# Designing a minibinder for a Pseudofrankia protein

The target is a limonene-1,2-epoxide hydrolase domain-containing protein from an unclassified Pseudofrankia, possibly just one domain of it. Its site spans helices, strands and loops, mixing aromatic and aliphatic side chains with several acidic ones.

Target sequence: MVQELFAKMPLKGGFIDAIDELFADDAVFAPGPGFPNQSGKQAILALVRSHLDALKYTNEIEVVNVASNGTKVLTERIDWFLDEAGERIHKMELMGVFEVVDGKIRYWRDYFDPRQVEDFGADLSA

Starting binder, 83 residues: MRLTEEEIRKLRGPMNVEIVIDKDRGLVTIEIRYKVGGEERVARVTMSSKKFRKRAISLAFYLMKYNTVDVTVTIKVKERSSQ

Predicted structure:
Amino acid sequence: MVQELFAKMPLKGGFIDAIDELFADDAVFAPGPGFPNQSGKQAILALVRSHLDALKYTNEIEVVNVASNGTKVLTERIDWFLDEAGERIHKMELMGVFEVVDGKIRYWRDYFDPRQVEDFGADLSA
Amino acid sequence: MRLTEEEIRKLRGPMNVEIVIDKDRGLVTIEIRYKVGGEERVARVTMSSKKFRKRAISLAFYLMKYNTVDVTVTIKVKERSSQ
């Protein structure tokens, strides 16, 4: 299930399709430290459509380690960000926690060092 | 633009992001319109298309930080002007 999510992320429209298929309607996505949680599959889809797809990059996931404990799945992974040409333009190393209940993802929480992403806010004038 | 935690709690209504791609000049302008405590604010930056390609991920994470309100992203491609 979690591996299927990661395998579909780099496919055109695949992230949207995987969320729609694999997530519970009331799933929660916790994007990382300092980011607000997204409650509900529809909110998660809206986030992906408005933030990720609109900005025209895709993810390629390299799974380093996986462990499970009952309903929990713990991952160590590398998220590669690809441009429209398929070139790797950014690398993020993350740990992720998933909860899988009744064949659906109910929870997805990522942990990562925020220094891996530049602060776009520094470029903006107010 | 970096909002404090207090300012984030005061965000109201949608955050509207407009991205204008000027292919003739190779430039991208990003404009963010939002409200804090009823006060309307605008933040803006222009950069090269090459730089934006590398900074789009930074923008995505920036917008997720403020997704306590609805965030709407609109992309416009500026057509070549002919006189």
């Amino acid at each position: 299930m979690v591996q299927e999510l990661f395998a579909k992320m780099p496919l055109k429209g695949g992230f949207i399709d995987a969320i729609d298929e694999l997530f519970a309607d009331d799933a929660v996505f916790a994007p990382g430290p300092g980011f607000p949680n997204q409650s509900g599959k529809q909110a998660i889809l809206a986030l992906v459509r408005s933030h990720l797809d609109a900005l025209k990059y895709t993810n390629e996931i390299e799974v380093v380690n996986v462990a499970s404990n009952g309903t929990k799945v713990l991952t160590e992974r590398i998220d590669w960000f690809l441009d429209e040409a398929g070139e790797r333009i950014h690398k993020m190393e993350l740990m992720g926690v998933f909860e899988v209940v009744d064949g659906k993802i109910r929870y997805w929480r990522d942990y990562f060092d925020p220094r891996q992403v530049e602060d776009f806010g520094a470029d903006l004038s107010a | 633009m970096r909002l404090t935690e207090e300012e984030i709690r005061k965000l109201r209504g949608p955050m509207n992001v407009e991205i204008v791609i000027d292919k003739d000049r190779g430039l991208v302008t990003i404009e963010i319109r939002y409200k804090v405590g009823g006060e309307e604010r605008v933040a803006r930056v222009t950069m090269s298309s090459k730089k934006f390609r590398k900074r789009a991920i930074s923008l995505a994470f920036y917008l997720m930080k403020y997704n306590t309100v609805d965030v709407t992203v609109t992309i416009k491609v500026k057509e070549r002007s002919s006189q």

All structures and binding changes here are computed predictions, not experimental observations. Each mutant is built from the best design so far, called the reference, and compared with it. Residues belong to the binder unless marked as the target's.

## M47->V and A60->L

M47, on strand 3, touches target F120, and A60, on helix 2, touches target Y57. Do M47->V and A60->L give better affinity than the reference has?

Result: No, far poorer predicted affinity. No reliable complex emerges. Valine may be too short, or leucine too bulky.

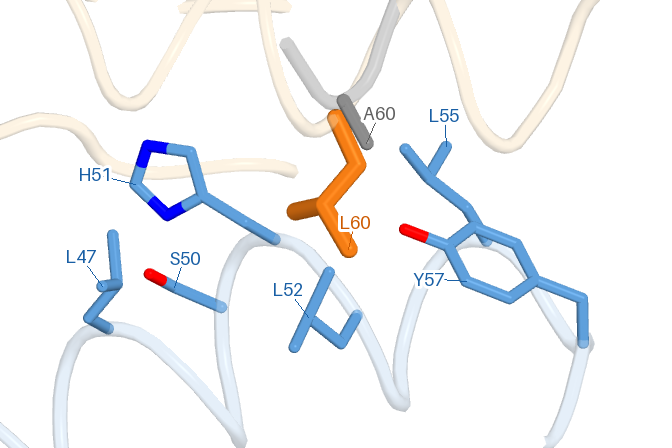
A60->L overlaid on the earlier pose near target L55 and Y57, with the old side chain gray, the new orange and target residues blue. Here and below, any dashes link polar atoms that lie close in one sampled model; some don't hold up in repeat predictions, and the text doesn't count them.

## I32->H

Imagine changing only I32, which rests against target L124 from strand 2, to histidine. How would affinity compare?

Result: Much lower predicted affinity, with no dependable placement. A polar ring probably suits this nonpolar spot poorly.

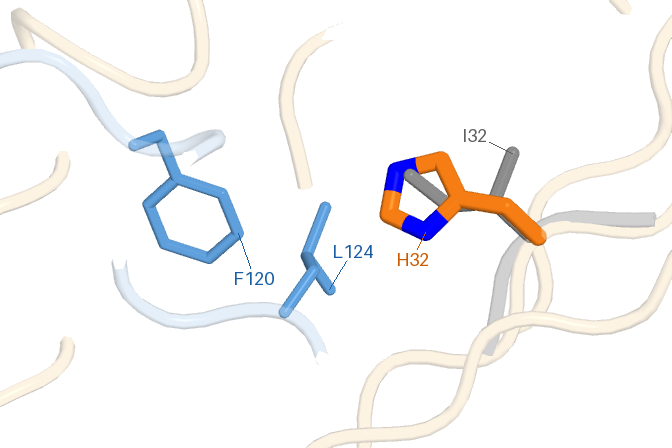
I32->H overlaid on the earlier pose, with target F120 and L124.

## R44->N and S58->A

R44, on strand 3, pairs backbones with target S125. S58, on helix 2, touches target E118 and F120, hydrogen-bonding to the former's backbone. Is R44->N with S58->A an upgrade?

Result: No, a large predicted downgrade. The binder's position becomes uncertain. Losing the serine hydroxyl may matter, but either replacement could be responsible.

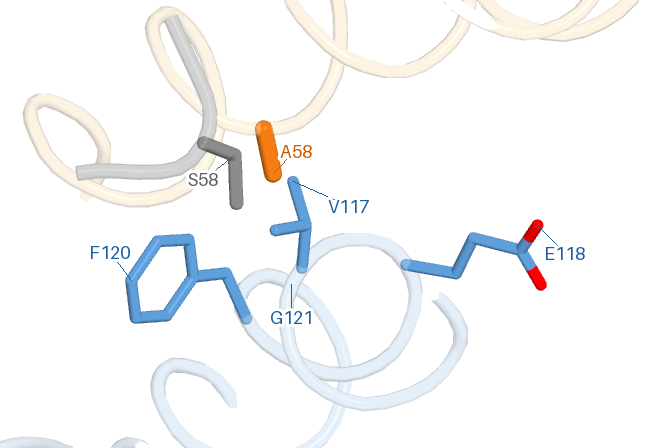
S58->A near target E118 and F120.

## A56->R

A56, on helix 2, only grazes target L55. Does A56->R leave binding better or worse?

Result: Better, as modelled, and this mutant becomes the reference. Arginine hydrogen-bonds to the backbone of target L55 and K56 and forms a salt bridge with target E84. Its long, charged side chain apparently engages partners that alanine cannot reach.

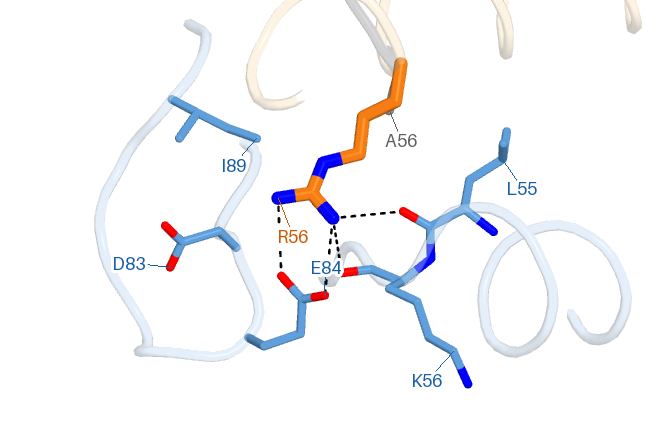
A56->R with target L55, K56 and E84.

## V45->L and N67->Q

V45, on strand 3, contacts target F120, D123 and L124. Loop residue N67 brushes target P36, Q38 and L47. Do V45->L and N67->Q improve affinity?

Result: No, predicted affinity is about equal, so the reference stays. Glutamine contacts target Q38 and L47 and hydrogen-bonds to target H51, while leucine loses target L124. The effects may cancel, or both be small.

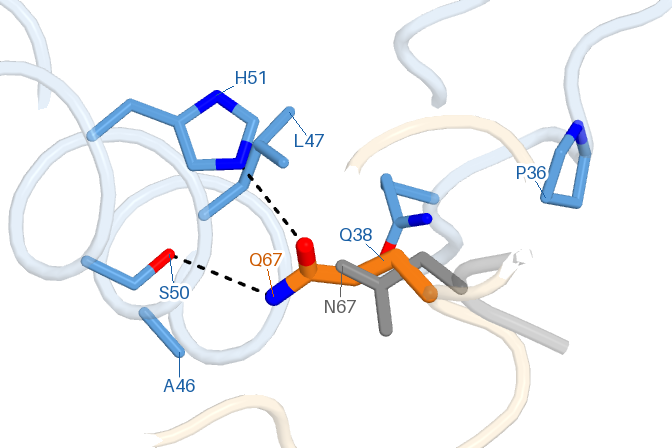
N67->Q with target Q38, L47 and H51.

## I30->V and N67->E

I30, on strand 2, meets target F120, while N67 makes only light contact. Imagine applying I30->V and N67->E. How would affinity compare?

Result: Roughly unchanged in the prediction, and neither is kept. Valine still reaches target F120. Glutamate touches target L47 and its backbone bonds to target Q38, but its charge finds no partner.

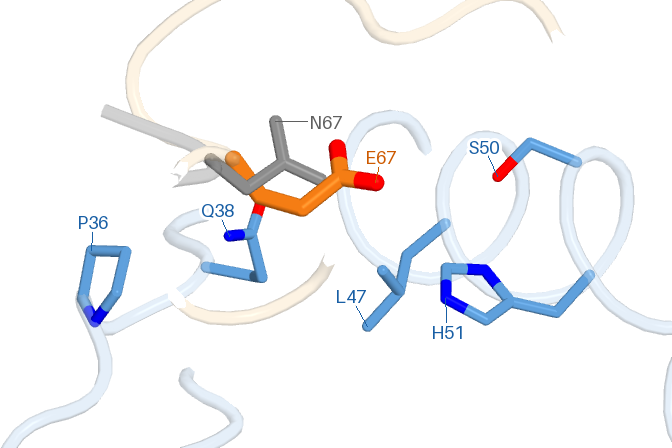
N67->E beside target Q38 and L47.

## Y62->L and I75->M

Y62, on helix 2, lies against target F120, G121 and L124. I75, on strand 4, touches target A54. Is Y62->L with I75->M an upgrade?

Result: Yes, a predicted upgrade, and both carry forward. Leucine retains target F120 and G121, methionine reaches target L55 and K56, and binder R55 gains contact with target F120. Positions 32 and 62 both lose target L124. Better nonpolar fit may outweigh that, though neither replacement can be credited alone.

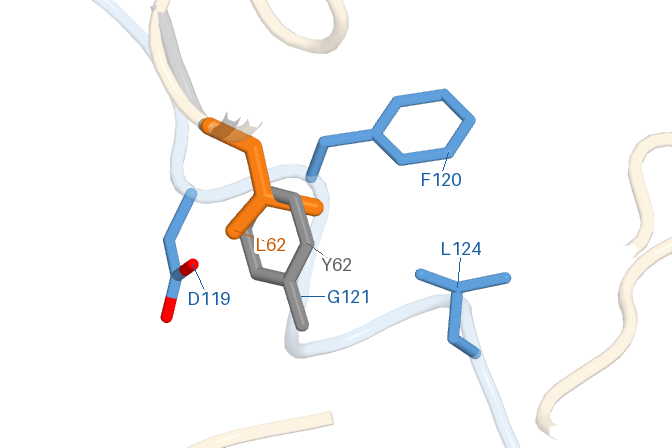
Y62->L near target F120, G121 and L124.

## K54->L and N67->Y

K54, on helix 2, scarcely reaches target I89, and N67 skims target P36, Q38 and L47. Do K54->L and N67->Y leave binding better or worse?

Result: Worse, by prediction. Leucine settles against target I89, and tyrosine adds packing and hydrogen bonds to target S50 and H51. These added contacts do not explain the decline.

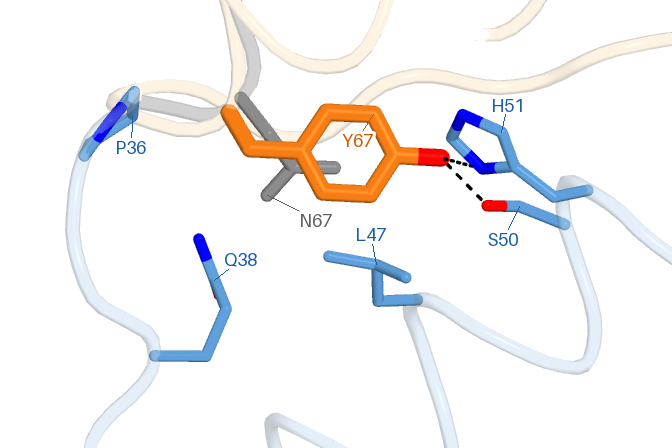
N67->Y with target L47, S50 and H51.

## L59->Y and N67->L

L59, on helix 2, contacts target L55 and F120, while N67 sits loosely by target Q38. Do L59->Y and N67->L give better affinity?

Result: No, far poorer computed affinity. L67 touches target Q38, L47 and H51. Y59 meets target F120 and L124, but binder I30, V45 and M47 all lose target F120. The larger ring may disrupt that cluster, although its effect is not isolated.

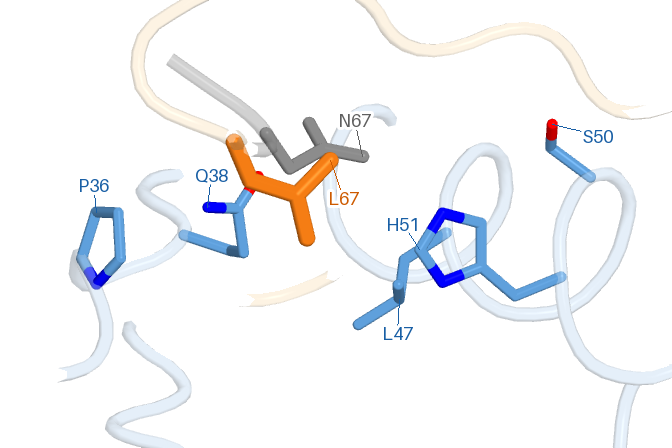
N67->L beside target Q38, L47 and H51.

## R56->V and I57->F

R56 bonds to target E84 and the target backbone. Its helix neighbour I57 nestles among target Y57, F81, I89 and H90. With R56->V and I57->F, how would affinity compare?

Result: Lower predicted affinity than the reference. Valine merely touches target L55, giving up the polar bonds. Phenylalanine trades target Y57 and I89 for target V117. Either loss could contribute.

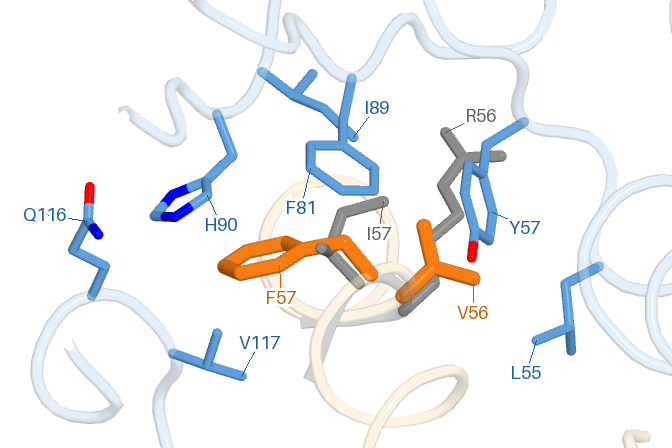
R56->V and I57->F among target L55, F81, H90 and V117.

## R2->K and L59->A

Loop residue R2 forms a salt bridge with target D119, and L59 spans target L55 and F120. Is R2->K with L59->A an upgrade?

Result: No, a steep predicted downgrade, without a trustworthy bound structure. Lysine preserves the charge, so a cavity left by alanine is the likelier, but unproven, cause.

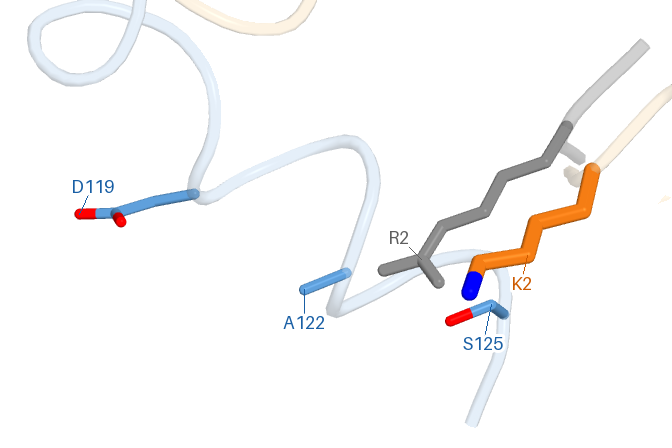
R2->K near target D119 and A122.

## R56->Q

R56 links to target E84 and the backbone of target L55 and K56. Does R56->Q alone leave binding better or worse?

Result: Worse, as modelled. Glutamine keeps the bond to target L55 and touches target I89, but loses the other hydrogen bond and the salt bridge. This suggests that arginine's charge and reach matter.

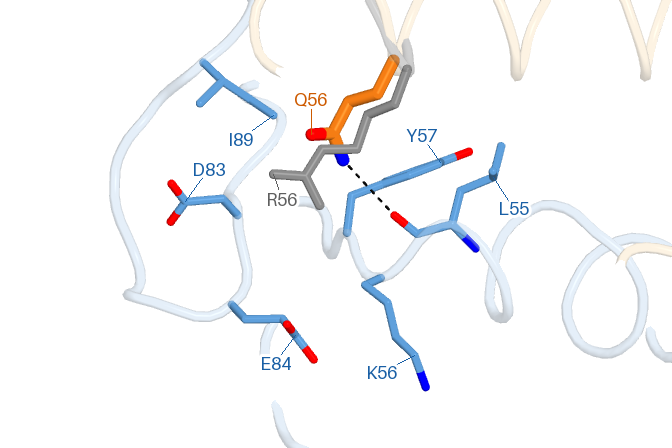
R56->Q with target L55, E84 and I89.

## M1->Q and A60->V

Terminal M1 pairs backbones with target G121 and L124 and leans on the latter. A60 faces target Y57. Do M1->Q and A60->V improve affinity?

Result: No, predicted affinity is poorer. Q1 pairs with target A126 instead, R2 loses its salt bridge to target D119, and binder E5 approaches that same acid. Valine adds contact with target L55. A shifted terminus with charge repulsion, or crowding at position 60, could be the cause.

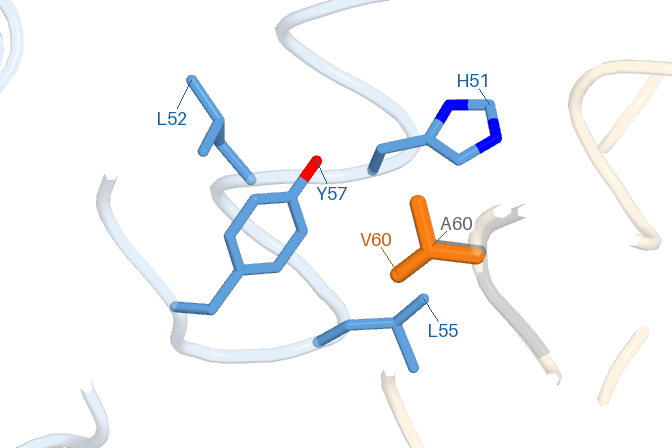
A60->V beside target L55 and Y57.

## I57->F and N67->Q

I57 touches target Y57, F81, I89 and H90, while N67 hardly engages. Imagine combining I57->F and N67->Q. How would affinity compare?

Result: Far lower, by prediction. Glutamine bonds to target H51, but phenylalanine again loses target Y57 and I89, and S58 slips off target F120. Since N67->Q was tolerated in another pairing, suspicion falls on the ring.

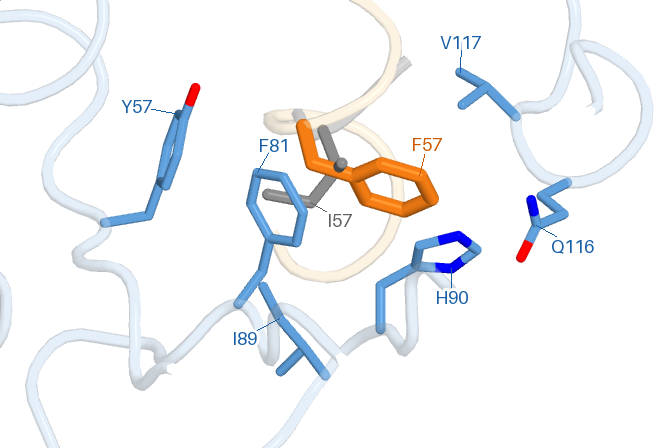
I57->F among target Y57, F81, I89 and H90.

## I19->L and F61->Y

I19, on strand 1, grazes target L55. F61, on helix 2, sits among target F35, F81, M92, F112 and V117. Is I19->L with F61->Y an upgrade?

Result: Yes, a predicted upgrade, and both are kept. Tyrosine holds the same partners and leucine remains peripheral. Elsewhere, R56 gains target I89 and M75 gains target S50 and H51, while V73 loses target A54. The replaced residues' own contacts do not explain the gain, though subtle repacking might.

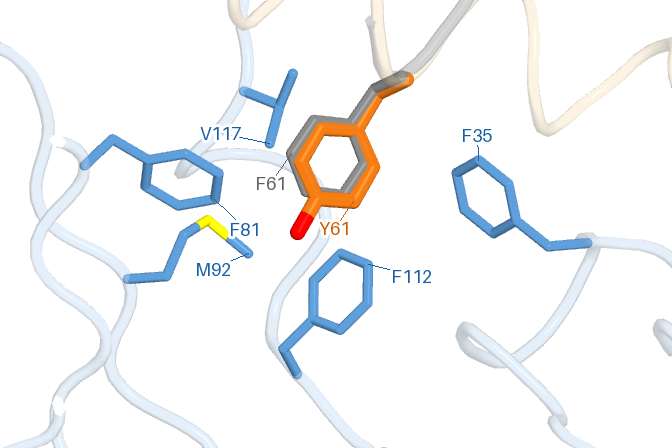
F61->Y among target F35, F81, M92, F112 and V117.

## M47->Y and K54->I

M47 presses on target F120, and K54 just brushes target I89. Do M47->Y and K54->I leave binding better or worse?

Result: Far worse in the prediction, with no credible docked arrangement. A rigid ring may not fit where flexible methionine does, and isoleucine may also disturb helix 2.

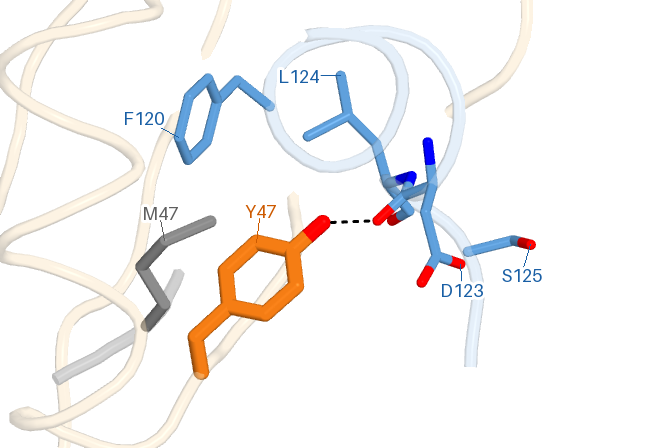
M47->Y near target F120, D123 and L124.

## What this target wants from a binder

The best design carries I19->L, A56->R, F61->Y, Y62->L and I75->M, and is predicted to bind far better than the start.

Final sequence: MRLTEEEIRKLRGPMNVELVIDKDRGLVTIEIRYKVGGEERVARVTMSSKKFRKRRISLAYLLMKYNTVDVTVTMKVKERSSQ

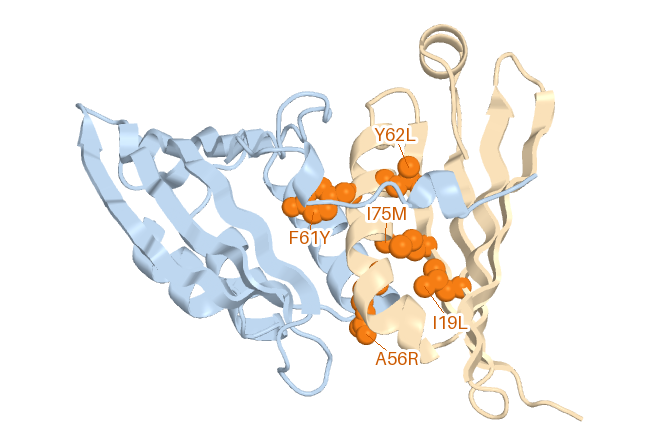
The final complex, with the target pale blue, the binder pale orange and side chains that differ from the start as orange spheres.

The predictions favor an interface built around binder helix 2. The clearest preference is arginine at 56, reaching target E84 and nearby backbone, while R53 and R55 pair with other target acids. Isoleucine suits 57, an aromatic ring at 61 fills the pocket around target F81 and F112, and both mutants that enlarge A60 fare worse.

Target F120 is enclosed by nonpolar I30, V45, M47, L59 and L62, alongside S58. M1 and R44 hold the target's tail through backbone bonds, and M75 covers the target helix bearing A54 and L55.

The predictions argue against histidine at 32 and glutamine at 56. Less certainly, because the replacements come in pairs, they disfavor phenylalanine at 57 and either rings or smaller side chains at 47 and 59. No mutant that adds contacts at 67 improves predicted binding, so fit appears to matter more than extra contact.